# Mutational analysis of a nanobody designed against a Dyella FCP1 homology domain-containing protein

Target, the FCP1 homology domain-containing protein from Dyella: MILYLDFDGVLHAEDVALDAQHRPFLRGPGTLFEHADCLATALAPYPQVAIVLSTNWVRVKSFRYAVQRLPLELRRRVIGATWHSRFAVQDELHFWWLHSASRYDQIVGDVSRRRPRWWLALDDDAHGWPASALAHLVHCDSQHGLGEPRALRQLEERLAAQCAARPSAP

Starting nanobody, numbered sequentially rather than by an antibody scheme: EVQLVESGGGLVQAGGSLRLSCAASGFTDDDDYEGWYRQAPGKQRVVVASIDGSDSTAYPDSVKGRFTISRDNAKNTVYLQMNSLKPEDTAVYYCAKLSESHMGKIHWGQGTQVTVSS

Predicted complex (target, then binder):
Amino acid sequence: MILYLDFDGVLHAEDVALDAQHRPFLRGPGTLFEHADCLATALAPYPQVAIVLSTNWVRVKSFRYAVQRLPLELRRRVIGATWHSRFAVQDELHFWWLHSASRYDQIVGDVSRRRPRWWLALDDDAHGWPASALAHLVHCDSQHGLGEPRALRQLEERLAAQCAARPSAP
Amino acid sequence: EVQLVESGGGLVQAGGSLRLSCAASGFTDDDDYEGWYRQAPGKQRVVVASIDGSDSTAYPDSVKGRFTISRDNAKNTVYLQMNSLKPEDTAVYYCAKLSESHMGKIHWGQGTQVTVSS
């Protein structure tokens, strides 16, 4: 069971930039990762849920850097990312393919490799999502992320529905 | 506030030409990647032209030799010259700009319709 986790527009507001020392900062009110603890609380009943990072932080900084920003309760769940370093040295057209693919395409590429029995995405970017796949998306408001009670309730409802709906083995 | 605005789409006969424009505003970094994408109904959005900060360009085989991306940095505008148009080129065309200083975010325009009649 996999949760695909974005950072910007989910764990904090979406407008993140890099300073002169290549350090991420918010270009507005709030604090980086301010909603990470409420995600950890929402996942606490479901120890079987693993996290795959679906954030540009992995490409722009690194996988280890991105993971180390998370509180321990979330960090323990991380099993990988949708982006891999083997994509870093490609021709310009392939580079554009990797970075211009919709967030949905990036996520389903990973879904096809990992073949989870269940998956959910937590993201503020709904671009490129077909209507048939929206049941897999908890769509966050880009400014409020999981700080918006509706997004958090939807996440909790989707988690509960998936865990409650699992059939018993014969 | 970052904005990309496409223009120049429309209806054209097969074999004809169109020039698309993408005016950018609110950007502070000039050396990022810019590109043109298209999406036909029921199809995935695909890249048809790209240009980097060194003016190096790339095209998929389906449009190579017919499409040309160029840019005018004084106007913050990127162009797509489309020649020898085919009905298969019918799509919504989007410009895109990738900003490394904004965590690799891709900014998209609203799109402009190009229709090529037989």

All structures and binding outcomes here are predictions drawn from modelled interfaces, not measurements.

## Round 1: L98T/S101R

Upon L98T/S101R, the complex is predicted to form about as readily as with the starting nanobody, which remains the parent sequence. In CDR3, binder L98 rests against target F95, W96 and H99, whereas the smaller threonine only grazes target W97 in a shifted pose. R101 keeps the serine's hydrogen bond to target L18, a main-chain interaction that needs no particular side chain.

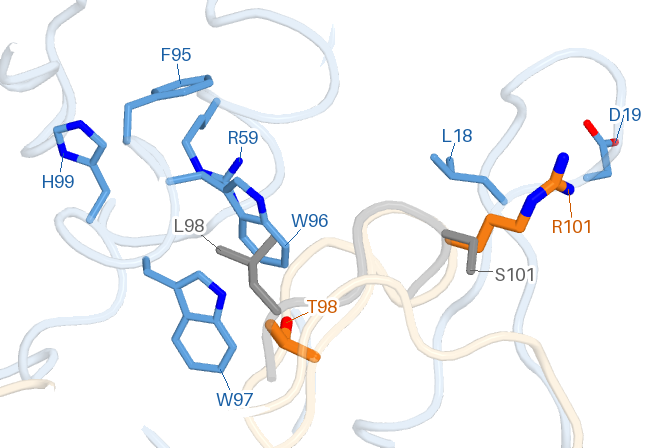
S101R and L98T near target L18, F95, W96 and H99, with old side chains gray, new ones orange and target residues blue. Dashes in these pictures mark polar contacts in a single prediction; a bond that most other predictions lack is treated as absent in the text.

## Round 2: Y33V/S101F/M103T/I106N

Introduced into the parent sequence, Y33V/S101F/M103T/I106N produces a large predicted loss in binding and is discarded. In the parent, binder Y33 lies against target F95 and W96, and M103 sits among target V16, L18, P24, W57 and V60. Shorter side chains probably cover these nonpolar surfaces poorly, but the variant cannot be placed reliably and no single mutation can be blamed.

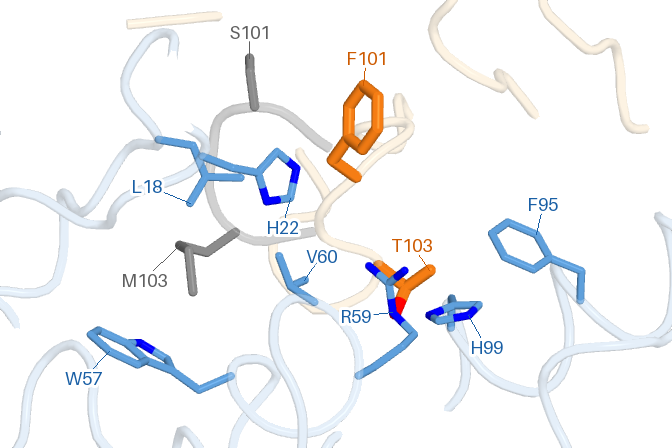
M103T and S101F laid onto the parent's pose, near target L18, W57 and V60.

## Round 3: I51S/I106E

The I51S/I106E variant's predicted binding parallels that of the parent sequence, which is retained. Binder position 51 hardly reaches the target with either residue. E106 trades the isoleucine's contact with target S100 for a place near the like-charged target D125, while framework W108 gains contact with target H127. These effects may offset each other.

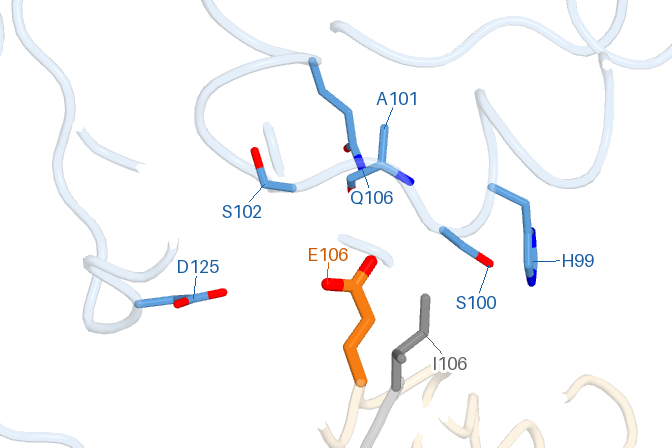
I106E near target S100 and D125.

## Round 4: S50I/E100Y/H102W/K105R

Predicted binding strength for S50I/E100Y/H102W/K105R is far lower than for the parent sequence, and the set is dropped. The mutations alter a polar network in CDR3, where E100 and K105 form salt bridges with target R59 and E14, respectively, and H102 hydrogen-bonds to target R27. Lost charge pairing or added bulk could be responsible, though the variant's placement is too uncertain to tell.

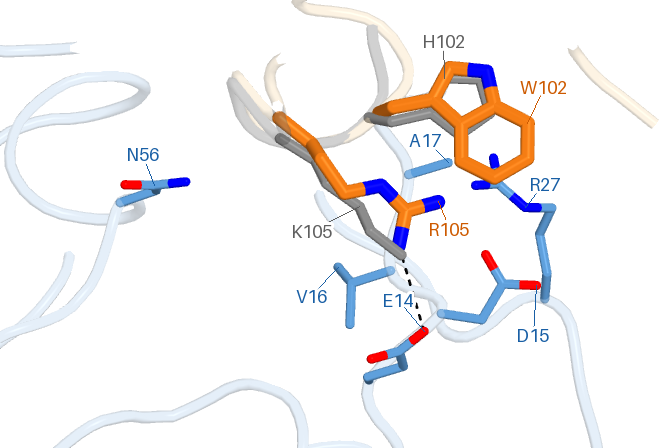
K105R and H102W near target E14, D15 and R27.

## Round 5: E34D/E100V

Upon E34D/E100V, the complex is expected to form less readily, so the parent sequence stays. Binder E34 only brushes target W96, whereas E100 pairs with target R59, which valine cannot do. Loss of that salt bridge is a plausible cause, but no dependable structure of the variant supports the inference.

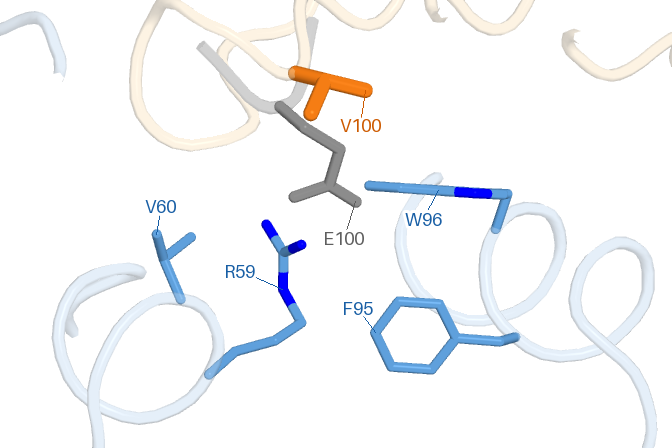
E100V near target R59 and V60.

## Round 6: Y33K/M103L

Introduced into the parent sequence, Y33K/M103L produces a computed loss in binding and is not kept. Lysine puts a charge where Y33 meets the aromatic target residues F95 and W96. Leucine is hydrophobic but branched, and may fit between target V16, L18 and W57 less well than the flexible methionine. With the binding geometry unresolved, both explanations are tentative.

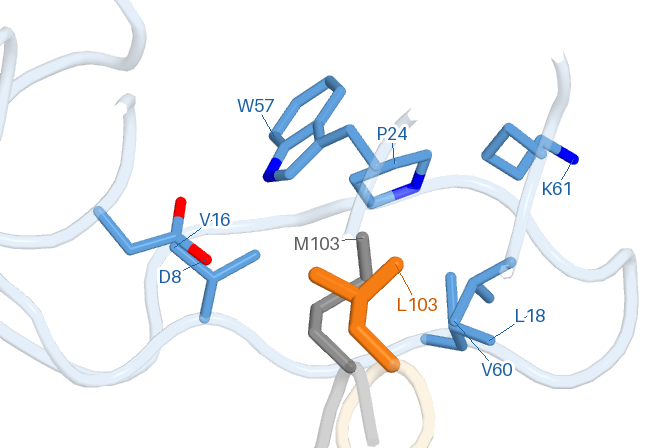
M103L near target V16, L18, W57 and V60.

## Round 7: L98Q/E100Q/S101F/M103L

In predicted binding, the L98Q/E100Q/S101F/M103L variant greatly underperforms the parent sequence and is rejected. Glutamines replace both the leucine lying against target F95, W96 and H99 and the glutamate paired with target R59. The methionine is also lost again. Several CDR3 anchors are thus probably weakened together, although the model settles on no trustworthy arrangement.

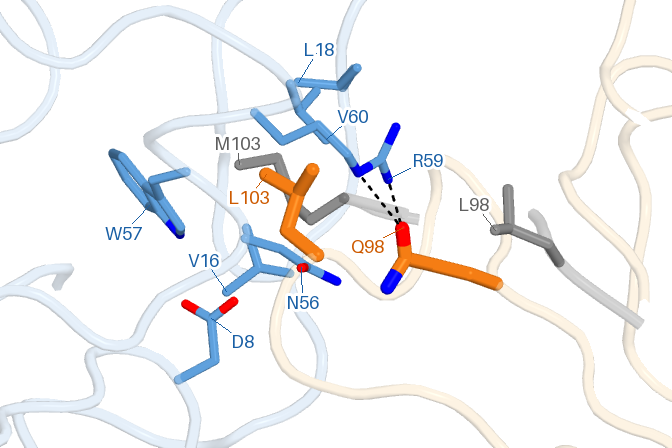
M103L and L98Q near target L18, W57, R59 and V60.

## Round 8: D52H/A58Y

Modelled binding strength for D52H/A58Y is higher than for the parent sequence, and the variant becomes the new parent. In CDR2, D52 sits close to the like-charged target E92, whereas histidine lacks that charge and only skims target Q90 and H94. A58 touches target L93, while the larger tyrosine reaches target L98.

The pose shifts, moving binder Y33 off target W96 and onto target L93, H94 and W97. Relief of repulsion and added aromatic surface may both contribute.

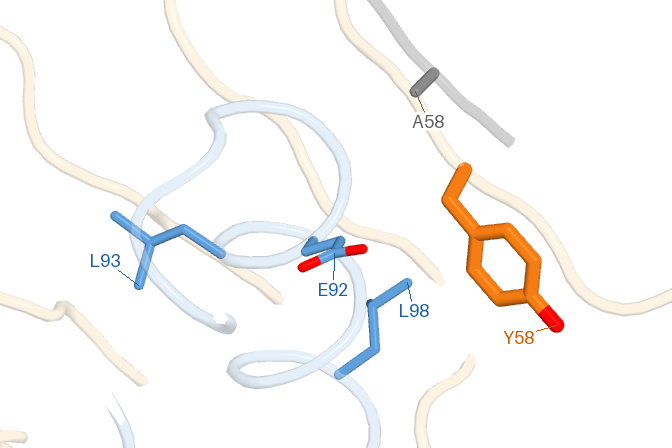
A58Y near target E92, L93 and L98.

## Round 9: D29F/I106K

Upon D29F/I106K, the complex is predicted to form more readily, and both mutations are carried forward. In CDR1, D29 has no lasting contact, but phenylalanine lies against target L18 and H22. Binder position 106 gives up packing with target W97 and A101 for hydrogen bonds to the backbone of target L98 and H99, whose carbonyls suit a lysine amine.

The nanobody shifts again, and framework Y37 gains a hydrogen bond to target H99. The two mutations' contributions cannot be separated.

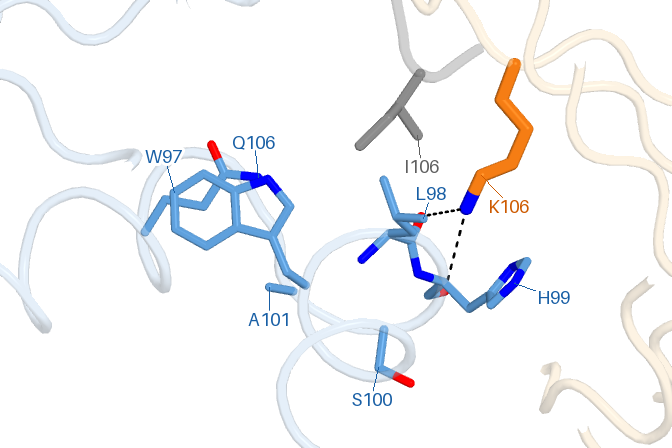
I106K near target W97, L98, H99 and A101.

## Round 10: Y33S/Y58F/S101Y/K106I

Introduced into the parent sequence, Y33S/Y58F/S101Y/K106I lowers predicted binding and is set aside. It removes the hydrogen bonds from Y33 to target H94, from Y58 to target E92, and from K106 to the target backbone. As the pose moves, binder F29 also leaves target L18 and H22. Y101 adds packing against target A17 and L18, apparently too little to compensate.

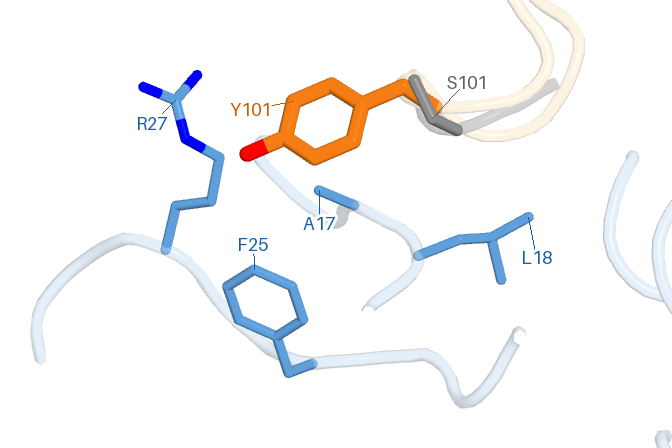
S101Y near target A17 and L18.

## Round 11: H102Y/K105R

The H102Y/K105R variant's computed binding roughly matches that of the parent sequence, which is unchanged. Tyrosine settles against target A17 and R27, which the histidine scarcely reaches. Arginine moves the salt bridge from target E14 to D15, but approaches the positive target R27. That repulsion and a lost contact between binder F29 and target L18 may cancel the added packing.

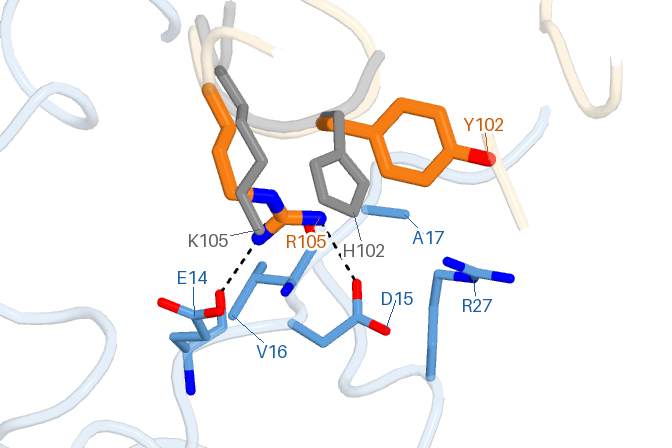
H102Y and K105R near target E14, D15, A17 and R27.

## Round 12: F29M/Y33L

Predicted binding strength for F29M/Y33L is lower than for the parent sequence, so neither mutation is kept. Methionine does not maintain the phenylalanine's contacts with target L18 and H22. Leucine contacts target L98 and H99 but cannot reproduce the tyrosine's hydrogen bond to target H94, and binder Y58 loses its hold on target E92. Aromatic residues appear preferable at one or both CDR1 positions.

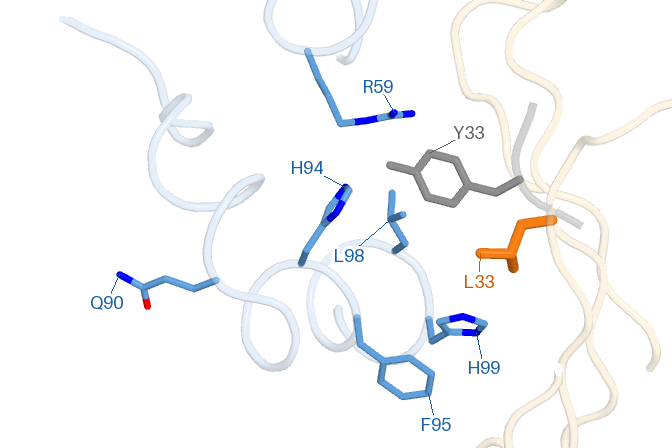
Y33L near target H94, L98 and H99.

## Round 13: E34D/S101E/H102Y/K105R

Upon E34D/S101E/H102Y/K105R, the modelled complex forms more readily, and this variant becomes the parent sequence. Y102 again lies against target A17 and R27. R105 again pairs with target D15 near R27, and now also hydrogen-bonds to the backbone of target E14 and V16.

Because H102Y/K105R alone is neutral in round 11, the gain seems to require E34D, S101E or both. Their own contacts do not explain it: position 34 has no stable target contact before or after, and E101 simply retains the main-chain bond to target L18.

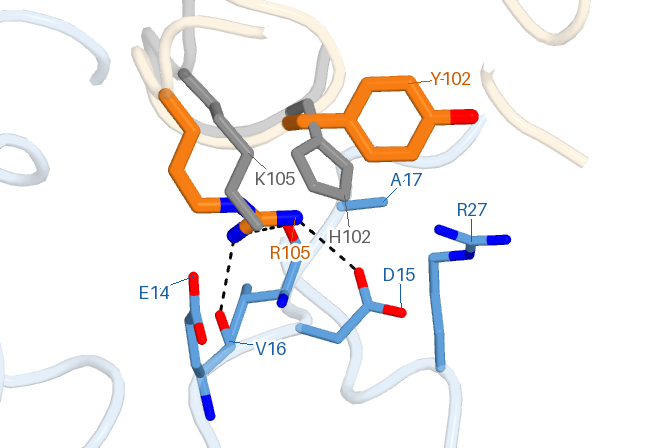
K105R and H102Y near target E14, D15, V16 and R27.

## Round 14: Y102K/K106T

Introduced into the parent sequence, Y102K/K106T produces a large loss in predicted binding and is discarded. Lysine replaces a ring resting on target A17 and R27 with a positive charge beside that arginine, a probable repulsion. The short threonine bonds to target W97 instead of the backbone of target L98 and H99. Binder Y33, S56 and R105 also lose hydrogen bonds, so the disturbance extends beyond the mutated sites.

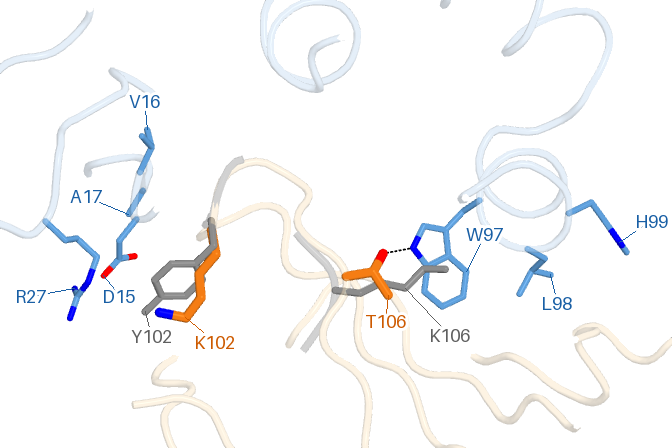
Y102K and K106T near target R27, W97, L98 and H99.

## Round 15: S50Y/G104A

In computed binding, the S50Y/G104A variant underperforms the parent sequence and is dropped. Tyrosine contacts target F95 and H99 but forfeits the serine's hydrogen bond to H99. Alanine presses against target N56, which glycine only approaches. Binder Y33 and S56 lose their bonds to target H94 and Q90, suggesting that extra bulk at one or both sites displaces other contacts.

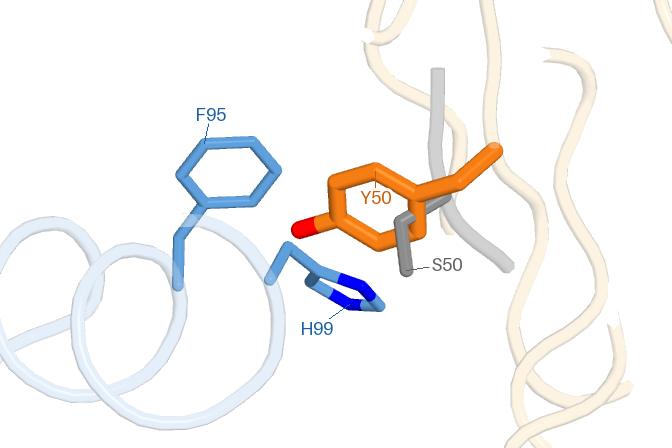
S50Y near target F95 and H99.

## Round 16: S56G/Y102G

Expected binding strength for S56G/Y102G is lower than for the parent sequence, which stands. The glycines remove binder S56's hydrogen bond to target Q90 and Y102's packing against target A17 and R27, and may also loosen both loops. A new salt bridge from binder E101 to target R27 does not appear to make up the difference.

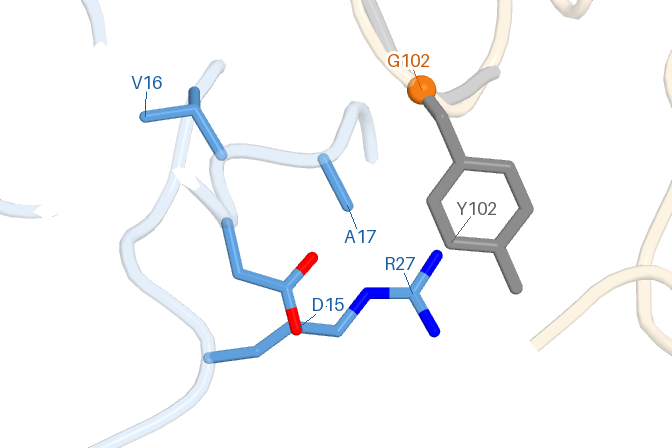
Y102G near target V16, A17 and R27.

## Final design

The best design is that of round 13. It carries D29F/E34D/D52H/A58Y/S101E/H102Y/K105R/I106K and is predicted to bind far better than the starting nanobody, through a confidently modelled interface.

Final sequence: EVQLVESGGGLVQAGGSLRLSCAASGFTFDDDYDGWYRQAPGKQRVVVASIHGSDSTYYPDSVKGRFTISRDNAKNTVYLQMNSLKPEDTAVYYCAKLSEEYMGRKHWGQGTQVTVSS

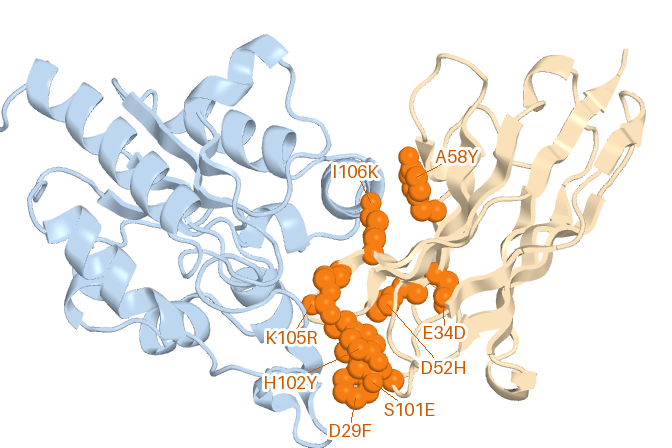
The whole final complex, with the target pale blue, the binder pale orange and side chains that differ from the start as orange spheres.

## What the predictions favor

Because the mutations come in groups, preferences at single positions are inferences. In CDR3, the predictions favor M103 among target V16, L18, W57 and V60, an acid at position 100 facing target R59, and a lysine at 106 reaching the backbone of target L98 and H99. Y102 and R105 suit target E14 to A17, but improve predicted binding only alongside E34D/S101E. Position 101 binds through its main chain and accepts varied side chains.

Elsewhere on the binder, they favor aromatic residues: F29 against target L18 and H22, and Y33 and Y58, which combine packing with hydrogen bonds to target H94 and E92. Small polar residues fit at 50 and 56, bonding to target H99 and Q90, while framework Y37 and V47 also meet target H99.

The predictions argue against an acid at binder position 52 near target E92, a lysine at 102 beside target R27, combined bulk at 50 and 104, and replacement of Y33, E100 or M103, since every variant lacking one of these three fares worse.